Student: What is the target?

Tutor: It is a TusE/DsrC/DsvC family sulfur relay protein from Thermanaerosceptrum fracticalcis. The site is largely helical, combining acidic residues with aromatic and aliphatic side chains.

Student: These are the sequences, each chain numbered sequentially.

Target: MAMARMDREGYLVDWSEWDEEVAQVLARDEGIEHLTEKHWLVISFIRNYYEDFQQIPSLRKICTHTGLNTLEIYRLFPSGPVRGPCRIAGLSSLSGC

Starting antibody Fv: VH: QVQLVQSGAEVKKPGSSVKVSCKASGYSTTVYAIHWVRQAPGQGLEWMGWIIIIIDKPQYNEKFKGRVTITADKSTSTAYMELSSLRSEDTAVYYCARRQRGHLYWGQGTTVTVSS VL: DIQMTQSPSSLSASVGDRVTITCKASQNIDNALAWYQQKPGKAPKSLISSGNTLASGVPSRFSGSGSGTDFTLTISSLQPEDFATYFCQQIYEDPRTFGQGTKVEIK

Co-folded model of the target and the binder:
């Protein structure tokens, strides 16, 4: 794949260039060795929510729709339960991460 | 551009089942929800459920739960909808669809005719 | 389930007329409403998302308005190619229900 462009804060510049490989690159930069099924539940929810509403979901919505509690999400995403998965999903601080 | 290509028309007898496929092509296809919607002749649209291909865990409209099975094959980027115990009322065009940037993109539709 | 009620169920109008179709939700859905156009024998086509956002390639004579429970699709100057059935859909929650449709016939 072509090298995905990141901004100076480490966010993907172009949402449309995101794919599973880009997600894994971002995850490794976040200290996540491999994206598991539970990681993908959160990431895919965020991407689909953004495709529906052009907004990021709240932590409460993430918990409700994934069936994961806040502690589980903190364990999955060390940099934070919204910021971490939001960045790995290819969203930026401009999108509300 | 995402494209959704569905399997061909089917003629079925009551009591049998049908399995419709929906192959997604384009960029990053497996992470997005594929929705299933049907339309009986001369009728409105009815949402049946959805699946995210990479998760392979469907969500159903309760009206159809028990007769509908939605599955996915990540390796081929294909979603499937199987409807069992077919009745004449199940005669319809079955669509798959995916939302991108707020707007829904539809497959071409699969006509399923249930007649004795 | 959120019920979506369209009105009218059908209408006839002349080329150039202003056409208004309404969609009412049984509860608040914020702006989580889409409009579709469907011509006979074809899949539906997206017209509007989020209550008022036009899809790419949709003529500017189409517009959407409303929020909460009451939504309107307007065709400012009806054209012959606008003969179709129009559906609304809420995407606020599952099941993502549709209105029953409005058939627009050109005189």
């Amino acid at each position: 794949m072509a090298m995905a462009r990141m901004d100076r804060e480490g966010y993907l510049v172009d949402w449309s260039e995101w794919d599973e490989e880009v997600a894994q690159v971002l995850a490794r930069d976040e200290g996540i060795e491999h994206l598991t099924e539970k990681h993908w539940l959160v990431i895919s929810f965020i991407r689909n929510y953004y495709e529906d509403f052009q907004q990021i979901p709240s932590l409460r919505k993430i918990c409700t729709h994934t069936g994961l509690n806040t502690l589980e999400i903190y364990r999955l995403f060390p940099s934070g339960p919204v910021r971490g998965p939001c960045r790995i999903a290819g969203l930026s601080s401009l999108s509300g991460c | 551009q995402v494209q959704l290509v569905q399997s061909g028309a089917e003629v079925k007898k009551p009591g049998s089942s049908v399995k419709v496929s929906c192959k997604a092509s384009g960029y990053s296809t497996t992470v997005y929800a594929i929705h299933w919607v049907r339309q009986a002749p001369g009728q409105g649209l009815e949402w049946m459920g959805w699946i995210i291909i990479i998760i392979d865990k469907p969500q159903y409209n309760e009206k159809f739960k028990g007769r509908v099975t939605i599955t996915a094959d990540k390796s081929t980027s294909t979603a499937y909808m199987e409807l069992s115990s077919l009745r004449s009322e199940d005669t319809a065009v079955y669509y798959c669809a995916r939302r991108q940037r707020g707007h829904l993109y539809w497959g071409q539709g699969t006509t399923v005719t249930v007649s004795s | 389930d959120i019920q979506m009620t369209q009105s009218p169920s059908s209408l006839s109008a002349s080329v150039g007329d202003r056409v208004t179709i309404t969609c009412k939700a049984s509860q608040n859905i914020d702006n989580a409403l889409a409009w579709y156009q469907q011509k006979p024998g074809k899949a539906p086509k997206s017209l509007i998302s989020s209550g008022n956002t036009l899809a790419s390639g949709v003529p500017s004579r189409f517009s959407g308005s409303g929020s909460g429970t009451d939504f309107t699709l307007t065709i400012s100057s009806l054209q012959p190619e606008d003969f179709a059935t129009y559906f609304c859909q809420q995407i606020y929650e599952d099941p993502r229900t549709f209105g029953q449709g409005t058939k627009v016939e050109i005189k």

How should I read the comparisons?

Tutor: All structures and binding effects here are computed, not measured. Each round is compared with the best design so far. Antibody residues are labelled heavy or light; unlabelled residues belong to the target.

Student: What does heavy R101K do?

Tutor: It is predicted to be neutral, so the starting design stays. Either residue hydrogen-bonds to Glu51 through its backbone, which probably makes the exchange of positive side chains unimportant.

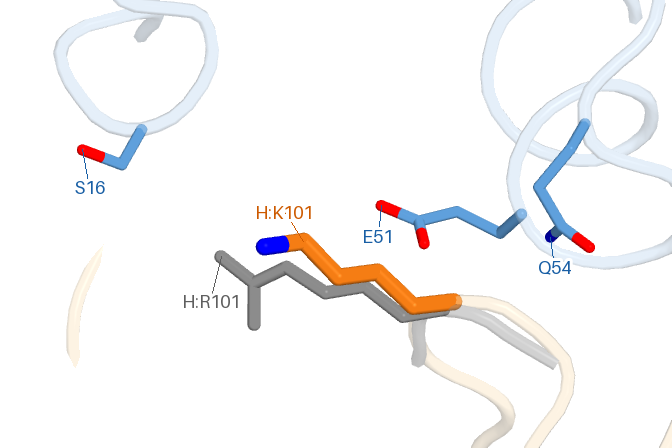
Heavy R101K near Ser16, Glu51 and Gln54, with the old side chain gray, the new one orange and target residues blue. Throughout, dashed lines are the polar contacts of just the one model drawn; the text follows the consensus of the predictions, so the two can differ.

Student: What about heavy K57Y/G102L?

Tutor: The pair is predicted to boost binding and is carried forward. Heavy Lys57 has no lasting contact, whereas tyrosine rests against Leu41 and hydrogen-bonds to the His65 backbone. Heavy Leu102 keeps glycine's backbone bond to Glu51 and adds packing against Phe53 and Gln54. Both plausibly help by covering more surface, but their shares are unknown.

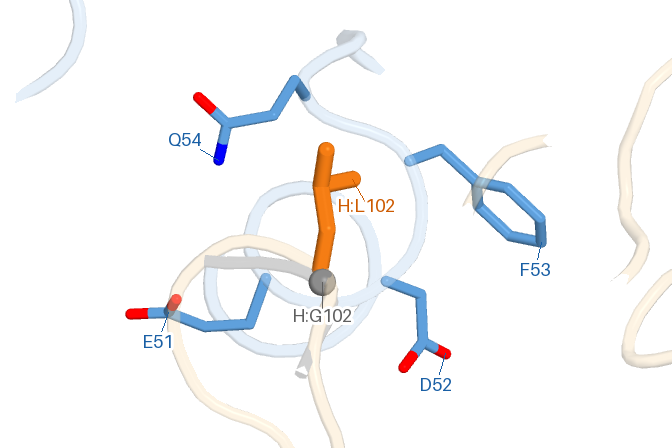
Heavy G102L beside Glu51, Asp52, Phe53 and Gln54.

Student: And heavy L102S?

Tutor: This is predicted to diminish binding, so leucine stays. Serine retains the Glu51 bond and adds one to the Asp52 backbone, but loses Phe53 and Gln54. Nonpolar packing appears to be worth more here than the extra hydrogen bond.

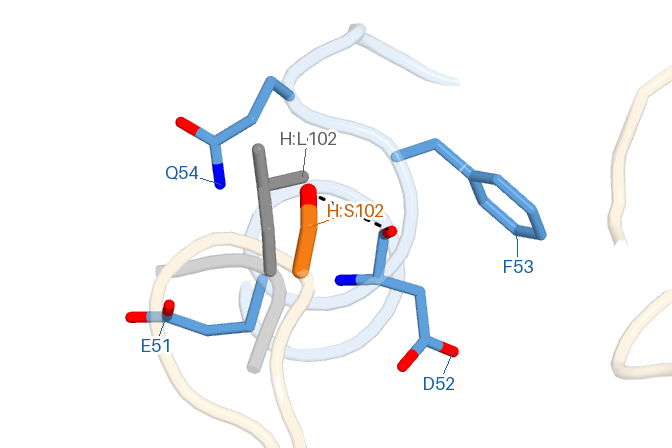
Heavy L102S with Glu51, Asp52, Phe53 and Gln54.

Student: How does heavy Y57W/R99Y fare?

Tutor: It is predicted to be strongly deleterious and is dropped. Heavy Trp57 touches Leu41 and Thr66 but lacks tyrosine's bond to His65. In CDR-H3, heavy Tyr99 still lies against Asp52, but gives up arginine's Glu51 packing and offers no polar contact in place of the Asp52 salt bridge. Either mutation could be responsible.

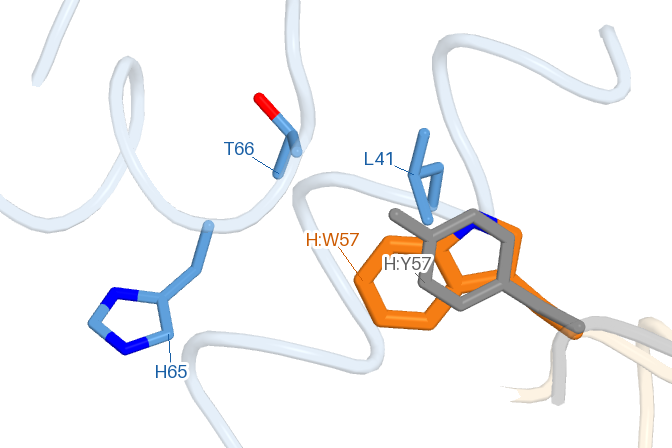
Heavy Y57W near Leu41, His65 and Thr66.

Student: What happens with heavy A33Y?

Tutor: It is predicted to be beneficial and joins the best design so far. This CDR-H1 position keeps its backbone hydrogen bond to Asn48, and the ring now packs against that residue, probably filling space that alanine leaves empty. Light Ala32 also gains contact with Phe53.

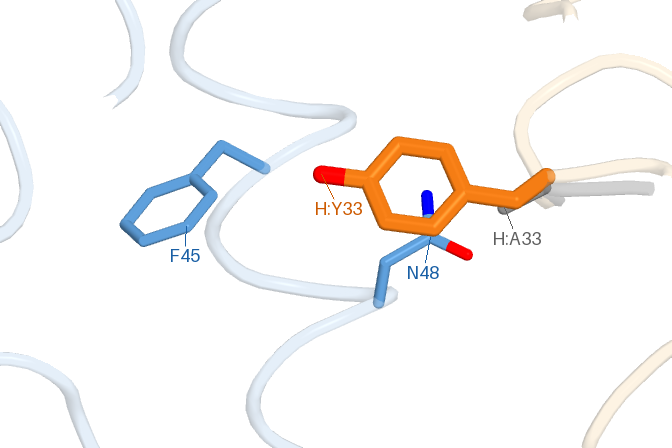
Heavy A33Y beside Phe45 and Asn48.

Student: And heavy S28V/light I91W/light R96N?

Tutor: Together they are predicted to diminish binding sharply and are discarded. Heavy Val28 trades a hydrogen bond to the Trp18 backbone for packing on Trp18 and Asp19. Light Trp91 meets Asp52 and Phe53, as isoleucine does. Light Asn96 loses arginine's salt bridge to Asp52, a plausible cost that is not isolated here.

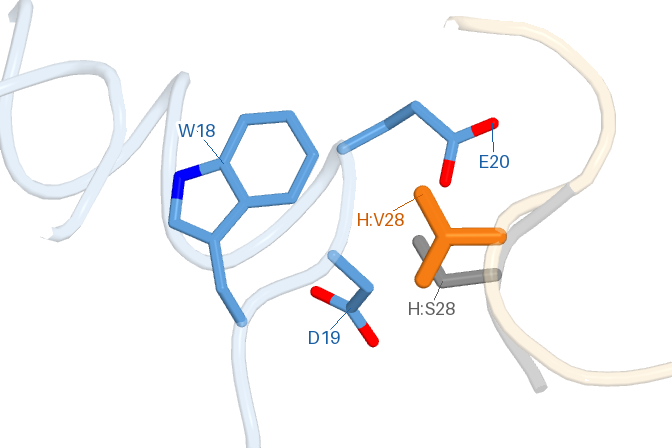
Heavy S28V near Trp18, Asp19 and Glu20.

Student: What of heavy Y32N/I54V/R98F?

Tutor: The combination is predicted to be deleterious and is not kept. Heavy Tyr32 packs against and hydrogen-bonds to Arg47 and Glu51, while asparagine only grazes them. Heavy Val54 keeps Glu20 but loses Trp40, and heavy Phe98 lacks even arginine's faint touch on Glu51. The shorter side chains at heavy 32 and 54 may leave gaps.

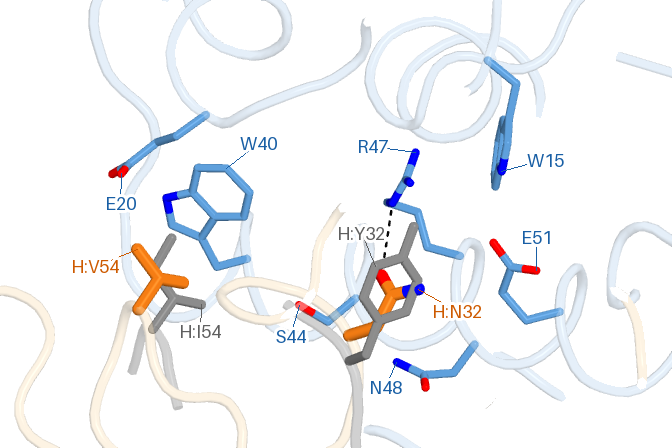
Heavy Y32N/I54V among Trp15, Glu20, Trp40, Ser44, Arg47, Asn48 and Glu51.

Student: How about heavy I55E/Y57M/R101K?

Tutor: This set is predicted to diminish binding greatly, so it is rejected. In CDR-H2, heavy Ile55 lies against Glu37, Trp40 and Leu41; glutamate keeps the latter two but brings negative charge close to Glu37. Heavy Met57 still touches Leu41, and heavy Lys101 keeps its Glu51 bond. Repulsion is a likely cause, though losing the tyrosine ring could contribute.

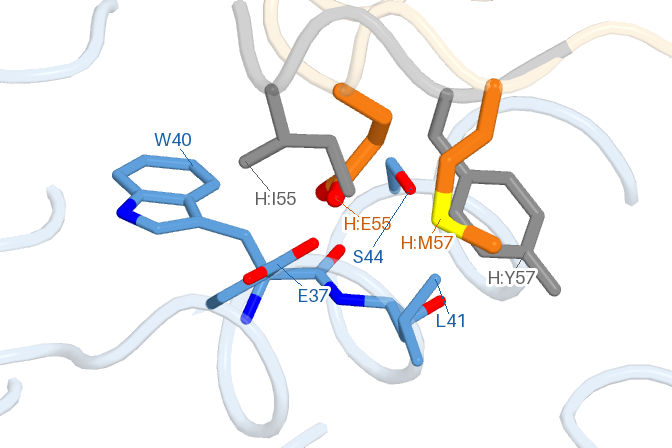
Heavy I55E/Y57M with Glu37, Trp40, Leu41 and Ser44.

Student: And heavy Y27W/Y32R?

Tutor: These are predicted to be highly deleterious, and both tyrosines stay. Heavy Tyr27 only brushes Ser16 and Trp18, while tryptophan packs against Glu17 and Asp19. Heavy Arg32 forms a salt bridge with Glu51 but sits close to the positive Arg47. Neutral tyrosine can engage both charges, which may explain its advantage.

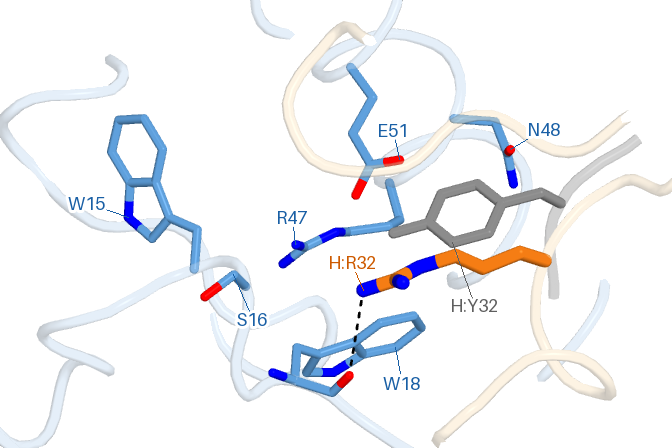
Heavy Y32R amid Trp15, Ser16, Trp18, Arg47, Asn48 and Glu51.

Student: What does heavy Y27H do?

Tutor: It is predicted to be neutral and is not adopted. Histidine replaces tyrosine's glancing contacts with a hydrogen bond to the Trp18 backbone and packing against Asp19. The contacts do not explain the lack of gain.

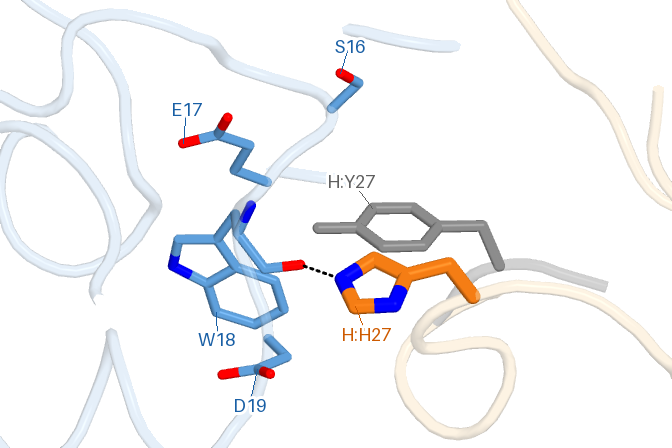
Heavy Y27H beside Ser16, Glu17, Trp18 and Asp19.

Student: What about heavy Y27R/Y33E/R101T?

Tutor: The trio is predicted to diminish binding severely and is set aside. It replaces residues that contact Ser16 and Trp18, Asn48, and Glu51, respectively. The variant cannot be placed reliably on the target, so its contacts are unknown. Swapping the ring at heavy 33 for an acid is one possible cause.

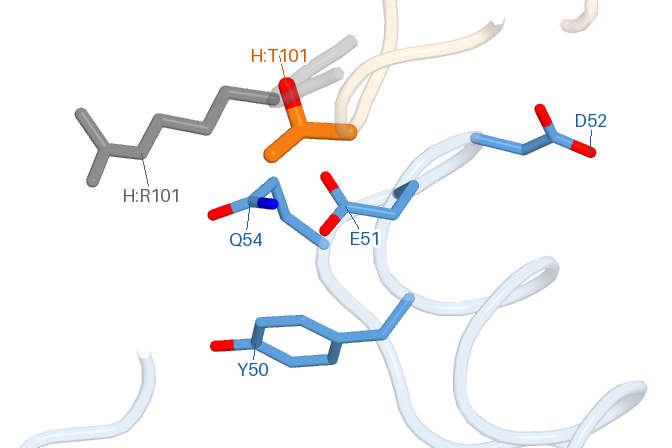
Heavy R101T, laid onto the earlier design's pose, near Tyr50, Glu51, Asp52 and Gln54.

Student: And heavy Y27H/T30L/R99T?

Tutor: This is predicted to boost binding and becomes the best design so far. Heavy His27 bonds to the Trp18 backbone, while heavy Ser28 stops doing so. Heavy Leu30 gives up threonine's hydrogen bond to Glu20 and hardly touches it. Heavy Thr99 keeps the packing against Glu51 and Asp52, replacing the Asp52 salt bridge with a hydrogen bond. Heavy Tyr33 also gains packing and a hydrogen bond with His65. Since heavy Y27H alone is neutral, the gain presumably needs at least one of its partners.

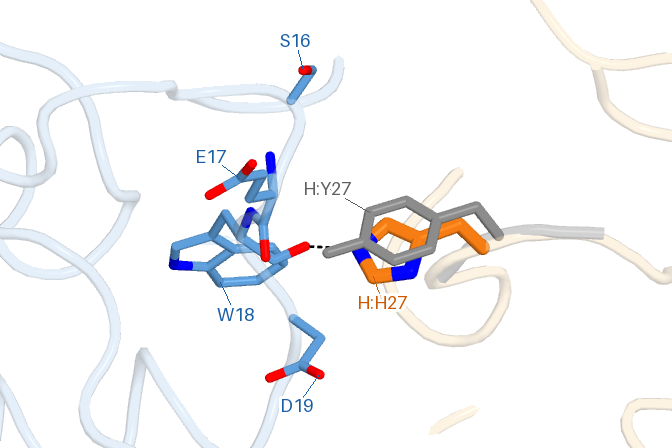
Heavy Y27H with Ser16, Glu17, Trp18 and Asp19.

Student: How does heavy Y33L/Q100N compare?

Tutor: It is predicted to be very deleterious and is dropped. Heavy Leu33 keeps the Asn48 contacts but loses His65. Heavy 100 only skims Glu51 with either side chain, so suspicion falls on the missing ring, although the asparagine could affect loop shape.

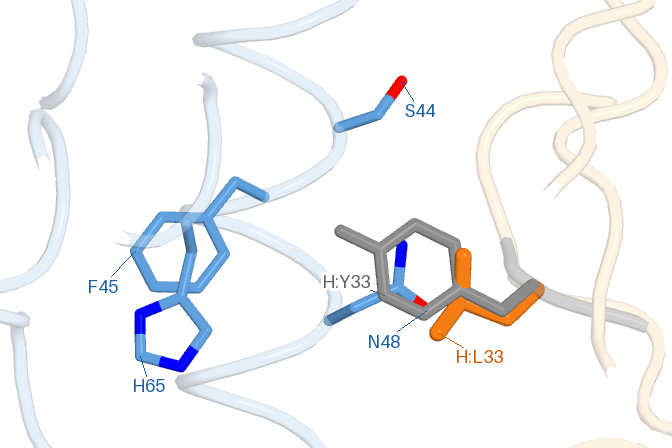
Heavy Y33L near Ser44, Phe45, Asn48 and His65.

Student: And heavy Y33A?

Tutor: Returning to alanine is predicted to diminish binding, so tyrosine remains. The backbone bond to Asn48 survives, but packing against Asn48 and all contact with His65 disappear. This single mutation suggests that the side chain itself matters.

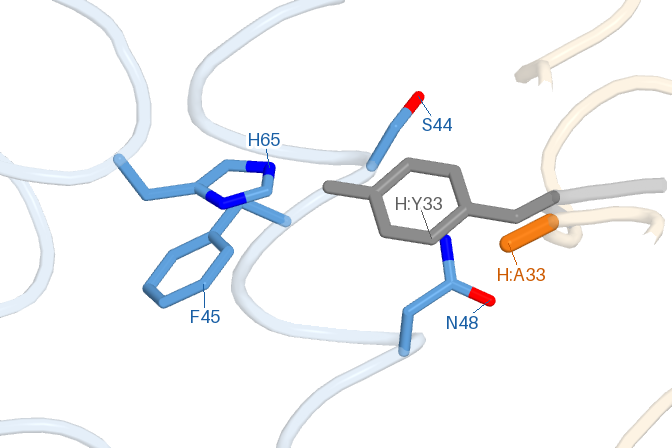
Heavy Y33A with Ser44, Phe45, Asn48 and His65.

Student: What about heavy Y33W?

Tutor: Tryptophan is predicted to be neutral and does not displace tyrosine. It keeps the Asn48 contacts and His65 packing, and reaches Phe45, perhaps offsetting the lost hydrogen bond to His65.

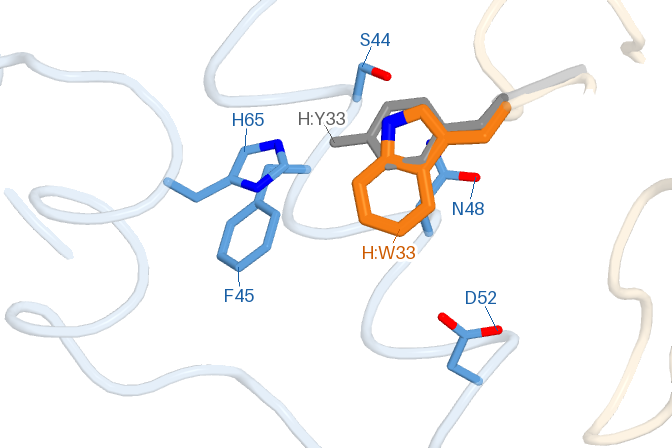
Heavy Y33W among Ser44, Phe45, Asn48, Asp52 and His65.

Student: And heavy I54L/light I91V?

Tutor: The pair is predicted to leave binding about the same and is not retained. Heavy Leu54 covers Glu20 and Trp40 as isoleucine does, while light Val91 keeps Phe53 but loses Asp52. Similar aliphatic side chains seem interchangeable when the aromatic partners stay covered.

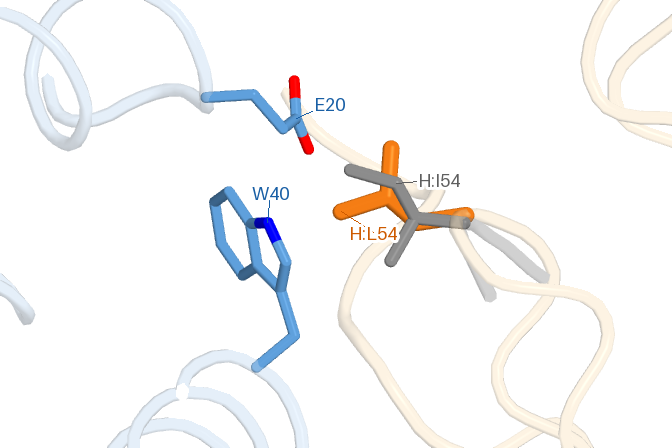
Heavy I54L beside Glu20 and Trp40.

Student: What happens with heavy H27Y/Y33F/R101K?

Tutor: It is predicted to be deleterious, leaving the best design so far unchanged. Heavy Tyr27 loses the Trp18 bond. Heavy Phe33 keeps Asn48 and gains Phe45 but loses His65. Heavy Lys101 keeps the Glu51 bond without arginine's packing against Trp15. The His65 loss fits the other results at heavy 33, though it is not isolated.

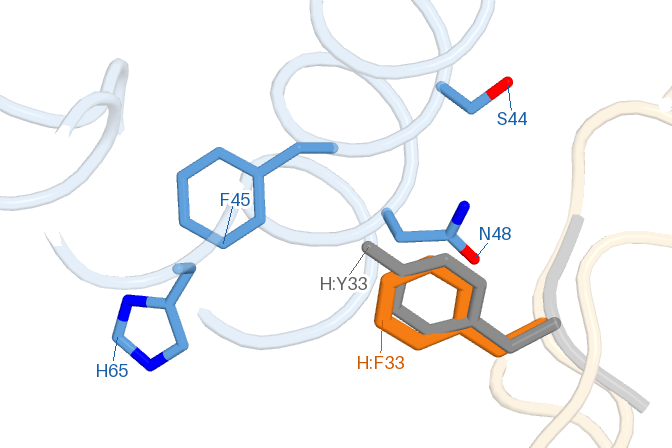
Heavy Y33F near Ser44, Phe45, Asn48 and His65.

Student: And heavy V31Y?

Tutor: It is predicted to diminish binding, so valine stays. Both residues touch Trp18, Glu20 and Trp40. Tyrosine adds Asp19 and a hydrogen bond to the Glu20 backbone, but its own backbone loses the Asn48 bond, and heavy Ser28 loses Asp19 and Glu20. The larger ring may nudge the loop out of place.

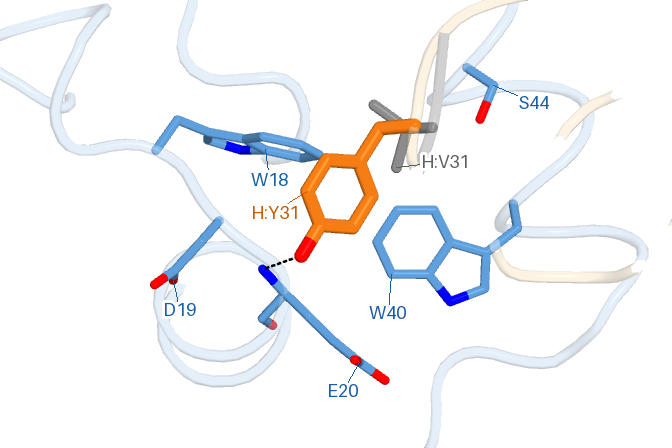
Heavy V31Y among Trp18, Asp19, Glu20, Trp40 and Ser44.

Student: Which design is best overall?

Tutor: The one carrying heavy Y27H/T30L/A33Y/K57Y/R99T/G102L. It is predicted to boost binding greatly over the start, and its interface is modelled with confidence.

Final sequence: VH: QVQLVQSGAEVKKPGSSVKVSCKASGHSTLVYYIHWVRQAPGQGLEWMGWIIIIIDYPQYNEKFKGRVTITADKSTSTAYMELSSLRSEDTAVYYCARTQRLHLYWGQGTTVTVSS VL: DIQMTQSPSSLSASVGDRVTITCKASQNIDNALAWYQQKPGKAPKSLISSGNTLASGVPSRFSGSGSGTDFTLTISSLQPEDFATYFCQQIYEDPRTFGQGTKVEIK

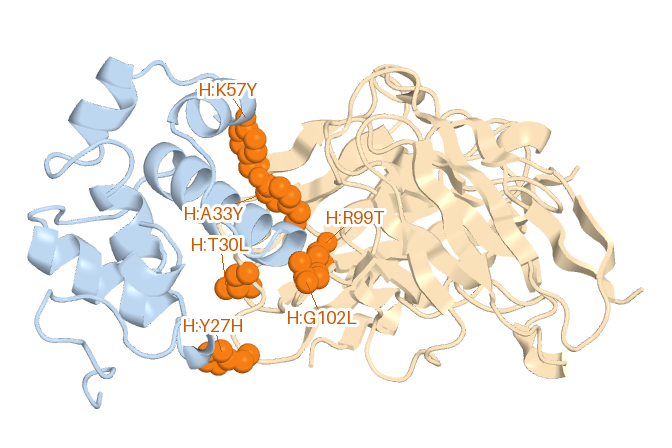
The whole final complex, with the target pale blue, the binder pale orange and side chains that differ from the start as orange spheres.

Student: So what does this target want from a binder?

Tutor: The predictions favor tyrosine or tryptophan at heavy 33, reaching Asn48 and His65, and leucine at heavy 102 against Phe53 and Gln54. They favor compact valine at heavy 31, where the backbone bonds to Ser44 and Asn48.

With less certainty, because these mutations come in groups, they favor tyrosine at heavy 32 against Arg47 and Glu51, aliphatic side chains at heavy 54 and 55 over Trp40, and tyrosine at heavy 57 against Leu41. Around Asp52, they favor a polar partner such as threonine at heavy 99 and arginine at light 96, with a small hydrophobic residue at light 91 covering Phe53.

They disfavor shrinking heavy 33 or 102 and putting a bulky ring at heavy 31, and they suggest avoiding negative charge near Glu37 or positive charge near Arg47.